Researcher: How does a binder hold a site that combines a strand's exposed backbone, which needs hydrogen bonds, with greasy side chains and scattered charges? That is the problem on TsaE, a tRNA threonylcarbamoyladenosine biosynthesis protein from Actinomycetes.

The target sequence is: MQPSNGVDGQQWTRTLTVHSVAELQRFAAGLGGDLAAGDLLILTGGLGAGKTTFTQGLGRGLGVRPGIISPTFVLVRVHPPLSGGPALVHVDAYRLESAADIDDLDLESTMDSSVTVVEWGAGRVEHLAANRLEIRLERPVGSQPVPSSSPETDDDDEPREVLITAFGQRWANTRPAVGLLD

The starting minibinder, of 71 residues, is: SPPSLLAAIVEAVRRYDAGEITFDEFEEALVEIARARGAILELVRDEEGNPAYRFEQPNGRIIVLPRPPRR

Co-folded model of the target and the binder:
């Protein structure tokens, strides 16, 4: 008998570096193409880490109605499918204060027809699905915003670290978003 | 108990996508979903100018649904 860190529902973990907004979105689109109704994604990352950019890519991969923007002032966005498939339910839980606030959203009753992405859901939503992806987006340690000397986007080439941890049997033999980064 | 605002919206979307209701019936459902729950429903435009439904609940929480294409 062997002790295992991956036996407690965790199937795999993966860390990769994306070097631009375009790379982040391509990875997310590949992942979105692998998602199905009932899938839960818990998305964590600080300000400017790329959560909205990532979700835009996921939406493209899922084939949902475009117009994904951060739900920070909007608690939930429901993106209908364009031609069949699951809706995307995109939640920003940052400003919710308690587990009761999460339960009041009633995400569980929508999940069998949706892919659910919860920004800042760590510690609050894991019970909603046995199968889930936990995705952390981080800027490299010591990275500082560069004072802009250009009017254009000044951090679209800044690298991001992406940590993905998959839980549940749904993910046991999967490697999402193949071909973007190894 | 009655479905939450979120659950009712997602179900209306599912029915529309599946062809079970027409676009007009879908919009009528959204109006009734909002009315039954005391929510304010507005048609708004997002940053790209695309139409979306904005539901503001009595507790101030907001759900947004980009308007799907007519079928």
């Amino acid at each position: 008998m062997q002790p295992s860190n991956g036996v407690d529902g965790q199937q795999w973990t993966r860390t990769l570096t994306v070097h631009s907004v375009a790379e982040l979105q391509r990875f997310a689109a590949g992942l979105g193409g692998d998602l199905a109704a009932g899938d839960l994604l818990i998305l964590t990352g600080g300000l400017g880490a790329g959560k909205t950019t990532f979700t835009q890519g996921l939406g493209r991969g899922l084939g949902v109605r475009p117009g994904i923007i951060s739900p920070t002032f909007v608690l939930v966005r429901v993106h209908p499918p364009l031609s069949g498939g699951p809706a995307l339910v995109h939640v920003d839980a940052y400003r919710l204060e308690s587990a009761a606030d999460i339960d009041d959203l009633d995400l569980e009753s929508t999940m069998d027809s949706s892919v659910t992405v919860v920004e800042w859901g760590a510690g609050r939503v894991e019970h909603l699905a046995a199968n889930r992806l936990e995705i952390r987006l981080e800027r490299p340690v010591g990275s500082q915003p560069v004072p802009s000397s250009s009017p254009e986007t000044d951090d679209d080439d800044e690298p991001r670290e992406v940590l993905i941890t998959a839980f549940g049997q749904r993910w046991a033999n999967t490697r999402p978003a193949v071909g973007l980064l190894d | 108990s009655p479905p939450s605002l979120l659950a009712a919206i997602v179900e209306a979307v599912r029915r529309y996508d599946a062809g079970e209701i027409t676009f007009d019936e879908f919009e009528e459902a959204l109006v009734e979903i909002a009315r039954a729950r005391g929510a304010i429903l507005e048609l708004v435009r997002d940053e790209e100018g695309n139409p979306a439904y904005r539901f503001e609940q009595p507790n101030g929480r907001i759900i947004v649904l980009p308007r799907p294409p007519r079928r």

Modeller: All structures and binding effects here are predicted, and none is measured. The binder's third strand pairs with the target's backbone at L75, V76 and V78, while its first helix lies over the target's V78, P80, L107 and T110. Each candidate is made from the incumbent, the best design so far, and compared with it. Substitutions always refer to the binder.

Researcher: Do R61E and I62L weaken or strengthen predicted binding?

Modeller: They weaken it greatly. The binder's R61 lies against target L75 and forms a salt bridge with target D101, while its I62 pairs with the target strand. The candidate has no reliable pose. Glutamate would plausibly repel D101, though the two substitutions cannot be separated.

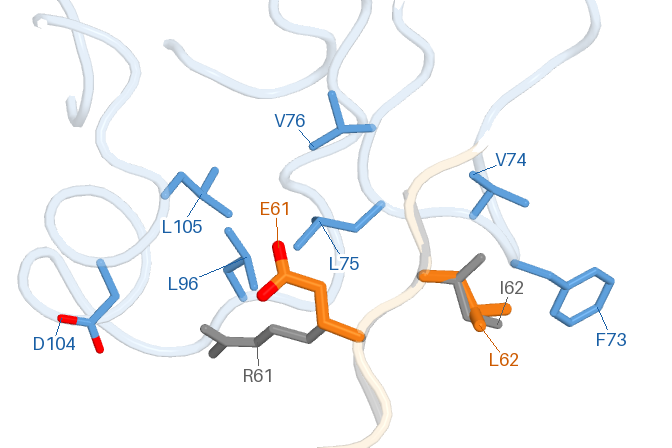
R61E and I62L are laid onto the earlier pose, old side chains gray and new ones orange, with target residues including V74, L75 and V76 in blue. Only one of the repeated predictions is pictured each time, with dashes for its possible hydrogen bonds; the description keeps to bonds found in a majority of the models.

Researcher: With L6P and E42R, would the modelled complex be more or less stable?

Modeller: Much less stable, and its arrangement is uncertain. The binder's L6 rests on the target's L107 and T110, whereas position 42 has no consistent contact. Proline probably sacrifices that hydrophobic packing and may disturb the helix.

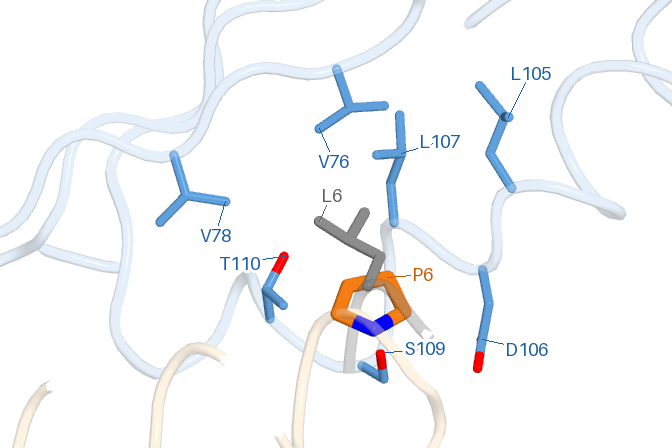
L6P is shown with target residues including L107 and T110.

Researcher: Is the N50Y candidate predicted to bind more strongly than the incumbent?

Modeller: Yes, far more strongly, and it becomes the incumbent. On the binder's second strand, asparagine only grazes target R65, but tyrosine lies against it. An aromatic ring offers arginine a broad surface, which may explain the gain. The binder's P69 also picks up target L82.

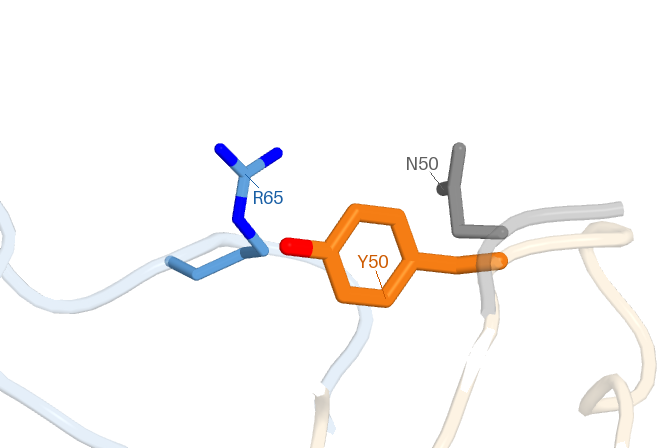
N50Y is shown beside target R65.

Researcher: Do D17W and D46T weaken or strengthen computed binding?

Modeller: They weaken it sharply, leaving no dependable pose. In the incumbent, helix residue D17 touches target P81 and hydrogen-bonds to the backbone of target G84; binder D46 merely brushes target G67. Tryptophan may be too bulky for that loop and cannot accept a hydrogen bond as aspartate does.

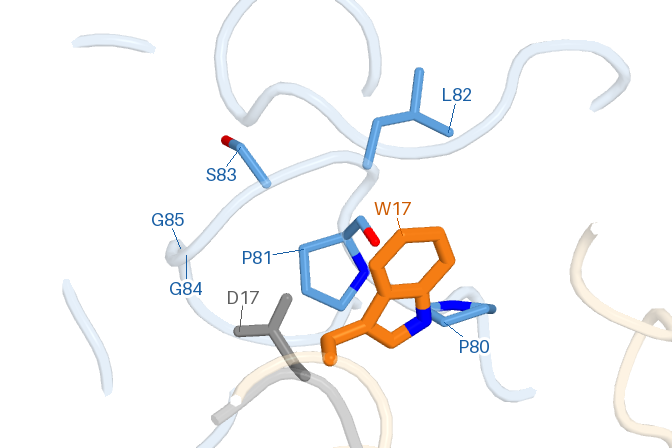
D17W is shown by the target loop from P80 to G85.

Researcher: Would V10Q with D17I make the predicted complex more or less stable?

Modeller: Far less stable, with no trustworthy placement. The binder's V10 sits on the target's V78 and T110, where a polar amide is probably unwelcome. Isoleucine at 17 also has no side-chain group to bond with target G84. Either could be responsible.

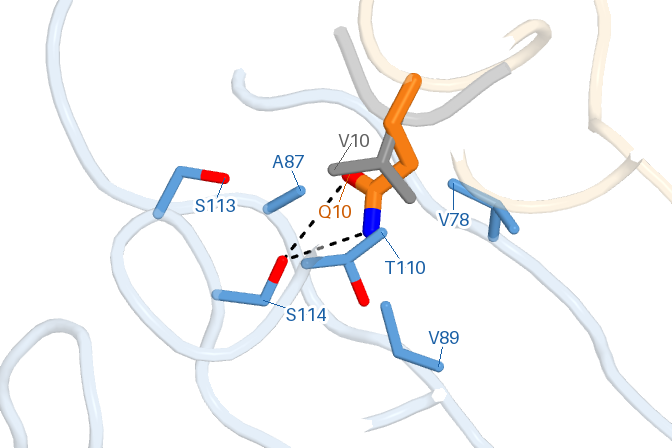
V10Q is shown among target residues including V78, V89 and T110.

Researcher: Is the candidate with A7N and V13L expected to be a stronger binder?

Modeller: No, much weaker. Alanine 7 scarcely reaches the target, while asparagine hydrogen-bonds to target S109, and leucine 13 keeps valine's contact with target P80. However, the binder's D17 loses its bond to target G84, and its P69 leaves target L82. The larger side chains may shift how the helix sits.

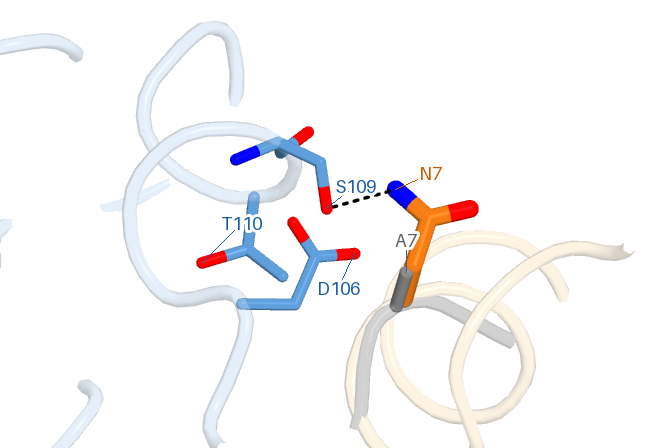
A7N is shown with target D106, S109 and T110.

Researcher: Does Y50A weaken or strengthen modelled binding?

Modeller: It weakens it greatly. Alanine hardly reaches target R65, which tyrosine covers. This single substitution, together with the earlier asparagine, suggests that a small side chain at 50 leaves useful surface unused.

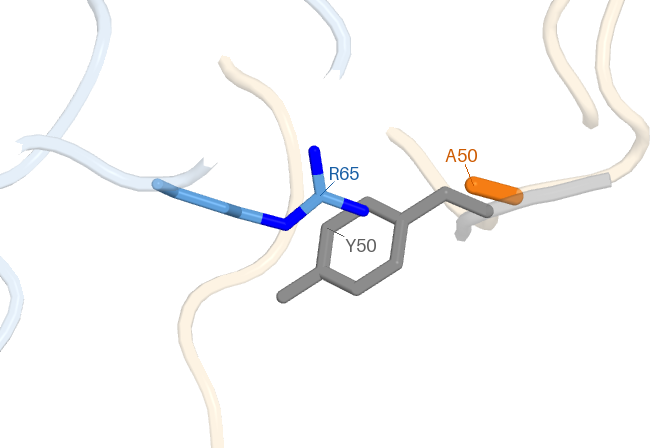
Y50A is shown beside target R65.

Researcher: If E47F and L65E went in, would the computed complex be more or less stable?

Modeller: Much less stable, with no convincing pose. The binder's E47 leans on target I69, and its L65 covers the target's V78 and P80. Placing a carboxylate against that nonpolar patch is a likely cost, although it is not tested alone.

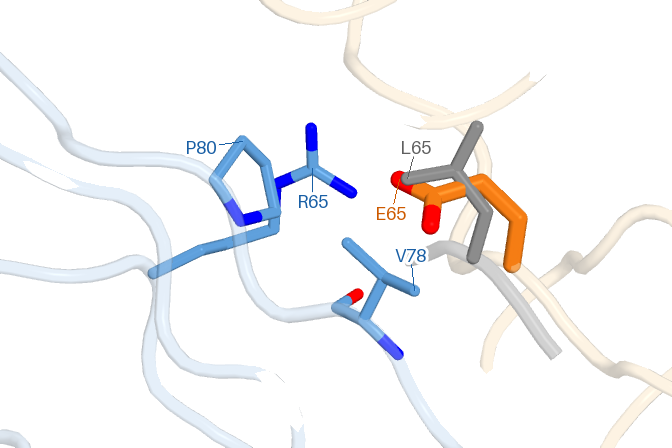
L65E is shown with target R65, V78 and P80.

Researcher: Do V10I and Y50F give a stronger predicted binder than the incumbent?

Modeller: No, a far weaker one. Isoleucine keeps the target's V78 and T110 and adds its V89, and phenylalanine still meets target R65. The binder's R14 does lose target S113, but the contacts hardly explain so large a drop. Crowding at 10 or the missing hydroxyl at 50 could matter.

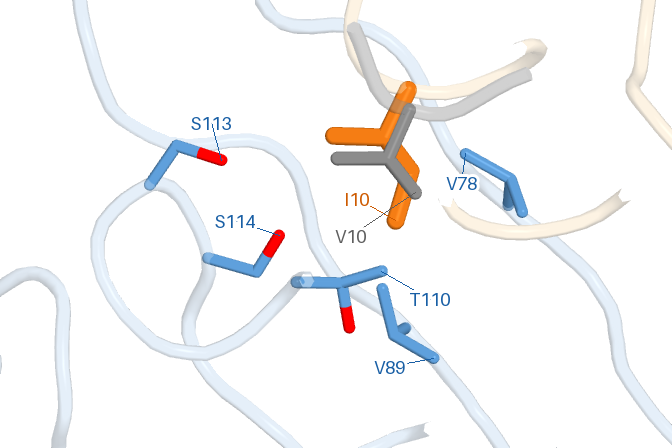
V10I is shown with target residues including V78, V89 and S113.

Researcher: Do I62R and P66Q weaken or strengthen predicted binding?

Modeller: They strengthen it, and both join Y50 in the incumbent. Proline at binder position 66 rests on target H79 but has no backbone NH to donate. Glutamine pairs its backbone with target V78, hydrogen-bonds to the target's H79 and G67 backbone, and touches target R65. Arginine 62 stays on target V74 but loses isoleucine's backbone pairing. Elsewhere, binder L6 gains target V76 and binder L65 loses target P80. The new bonds at 66 plausibly outweigh the losses.

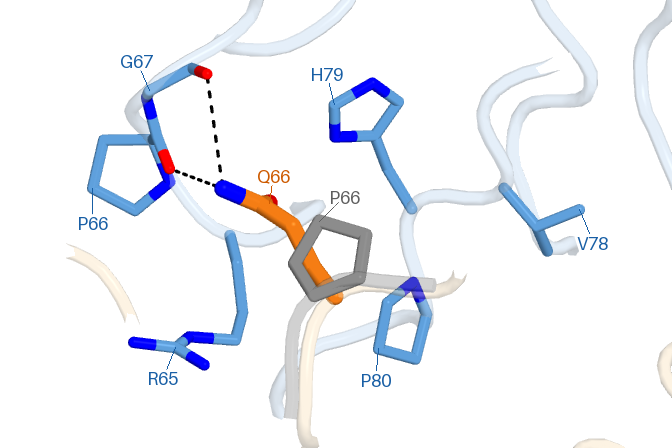
P66Q is shown with target residues including G67, V78 and H79.

Researcher: With E47F and L65W, would the modelled complex be more or less stable?

Modeller: Far less stable. Position 47 still touches target I69 and position 65 target V78, but the binder's L6, V10 and V13 lose the target's V76, V78 and P80, respectively. Tryptophan may wedge the helix away. Since E47F accompanies both substitutions at 65, it could share the blame.

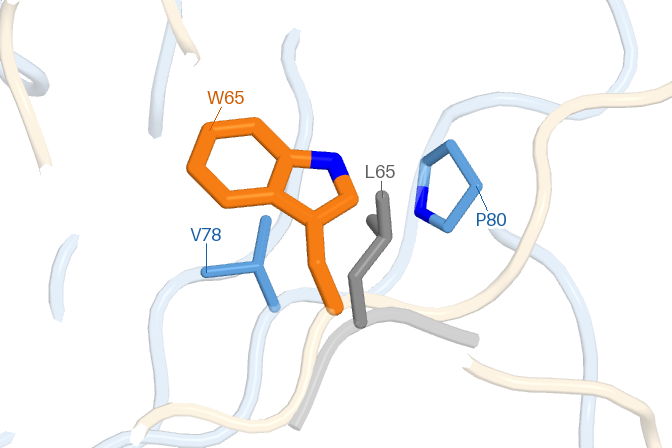
L65W is shown with target V78 and P80.

Researcher: Is the candidate with E48L and R62I computed to bind more strongly?

Modeller: No, about equally, so the incumbent stays. Leucine 48 settles on the target's G67 and I69, which glutamate only skims. Isoleucine 62 keeps target V74 and restores backbone pairing with target L75. These extra contacts bring no evident net benefit.

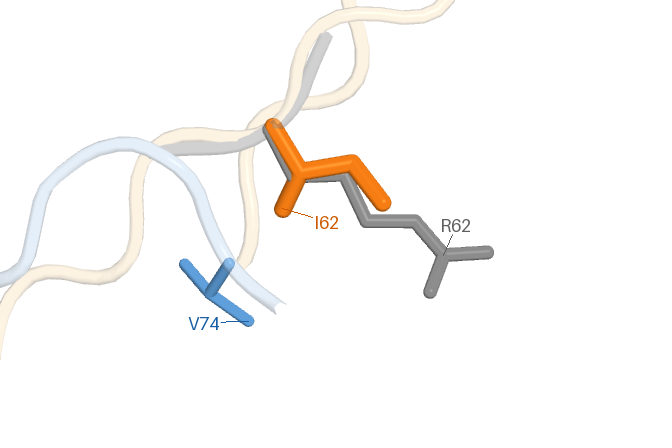
R62I is shown beside target V74.

Researcher: Does V44I weaken or strengthen expected binding?

Modeller: Neither; it holds steady, and the substitution is not kept. Neither side chain at this first-strand position makes a lasting target contact. The binder's D46 and E48 gain contact with target I69, to little apparent effect.

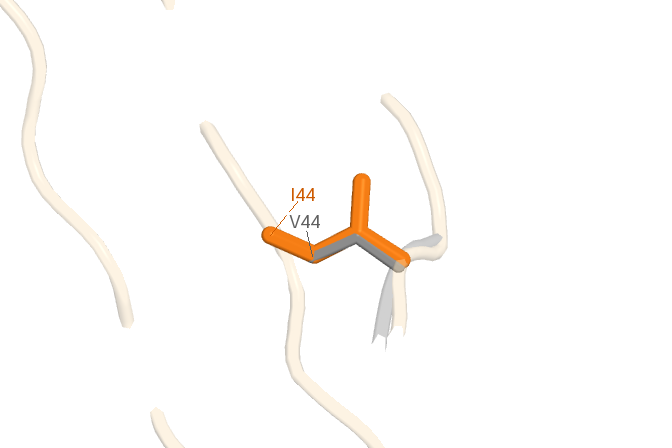
V44I is shown with no target residue close enough to draw.

Researcher: Would S4I and A7S leave the predicted complex more or less stable?

Modeller: Less stable. The binder's S4 hydrogen-bonds to target D106, whereas isoleucine can only touch it. Serine 7 makes fuller contact with target S109 than alanine, but binder Q66 loses its bond to target G67. Depriving the aspartate of a polar partner is one plausible cost.

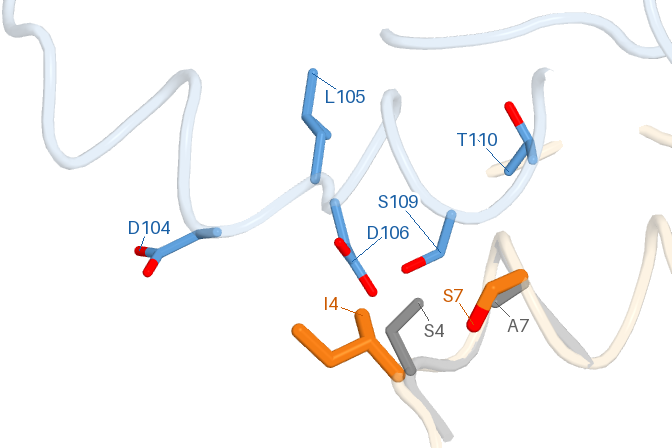
S4I and A7S are shown with target residues including D106 and S109.

Researcher: Do E42Q and E48L make a stronger binder in the predictions?

Modeller: No, an equivalent one, and the incumbent remains. Position 42 still has no settled contact, and leucine 48 again covers the target's G67 and I69. The binder's Q66 loses its bond to target G67 and its packing against target H79, so gains and losses may cancel, or all be minor.

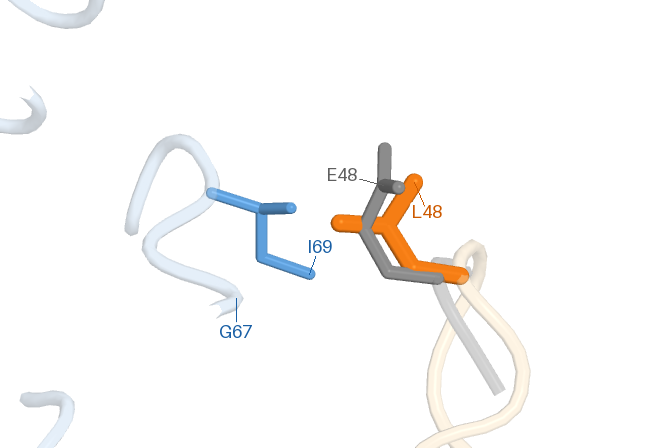
E48L is shown with target G67 and I69.

Researcher: Do R61L and Q66R weaken or strengthen modelled binding?

Modeller: They weaken it greatly. Leucine 61 keeps target L75 but forfeits the salt bridge to target D101. Arginine 66 retains backbone pairing with target V78 and bonds to the backbone of target P66, yet gives up glutamine's contacts with the target's R65, G67 and H79. Lost polar interactions at either end of the strand could explain this.

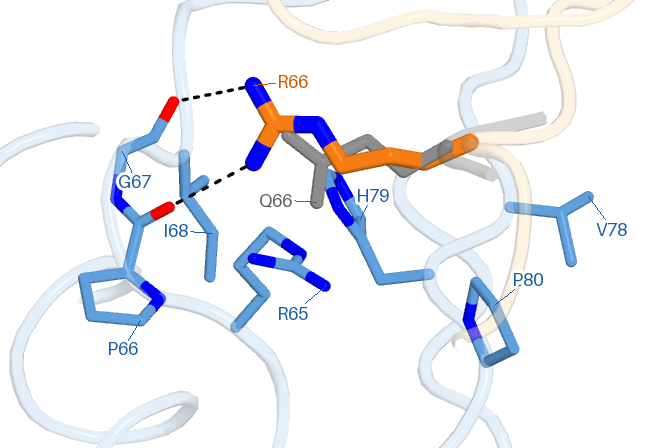
Q66R is shown with target residues including R65, P66 and H79.

Researcher: With P51V and R71H, would the computed complex be more or less stable?

Modeller: About equally stable, so neither is kept. Valine 51 loses proline's faint contact with target R65. At the binder's tail, arginine grazes the target loop from P81 to G84, and histidine grazes only its L82. Both positions appear peripheral.

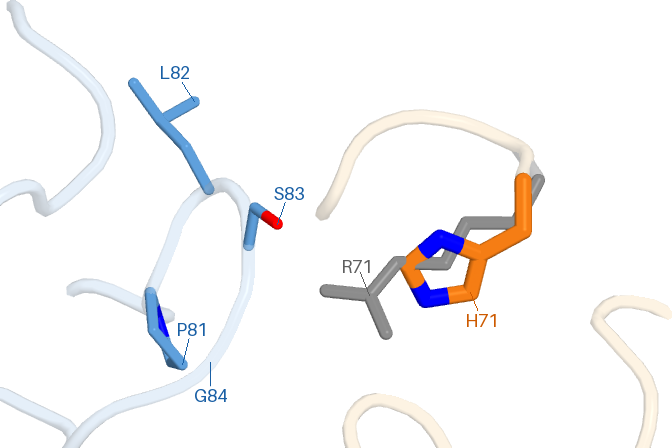
R71H is shown by target P81, L82, S83 and G84.

Researcher: Which design comes out best overall?

Modeller: The one carrying N50Y, I62R and P66Q. It is predicted to bind far better than the start, with a confidently modelled interface.

Its sequence is: SPPSLLAAIVEAVRRYDAGEITFDEFEEALVEIARARGAILELVRDEEGYPAYRFEQPNGRRIVLQRPPRR

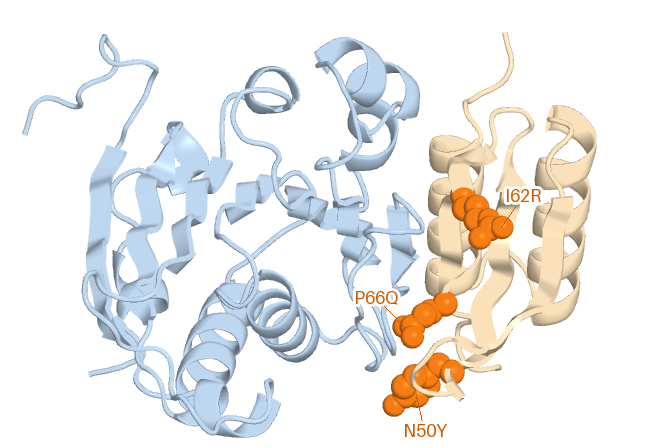
The whole final complex is shown with the target pale blue, the binder pale orange and the side chains changed by N50Y, I62R and P66Q as orange spheres.

Researcher: What does this target want from a binder?

Modeller: The predictions favor a binder strand that pairs with the target's V76 and V78, with a nonpolar middle at I63, V64 and L65 and polar ends: arginine at 61 for target D101, and glutamine at 66 for target H79 and the nearby backbone. Position 62 appears to accept arginine or isoleucine. Tyrosine at 50, against target R65, has the clearest support, because single substitutions isolate it.

Along the binder's helix, they favor modest hydrophobic side chains at L6, V10 and V13, flanked by hydrogen-bonding S4 and D17 for the target's D106 and G84. The things to avoid, inferred mostly from paired substitutions, are extra bulk or polarity at 10 and 65, larger residues at 7, 13 and 17, proline at 6, loss of the positive charge at 61, and a small residue at 50. Added contacts around the rim, as at 48, bring no clear predicted gain.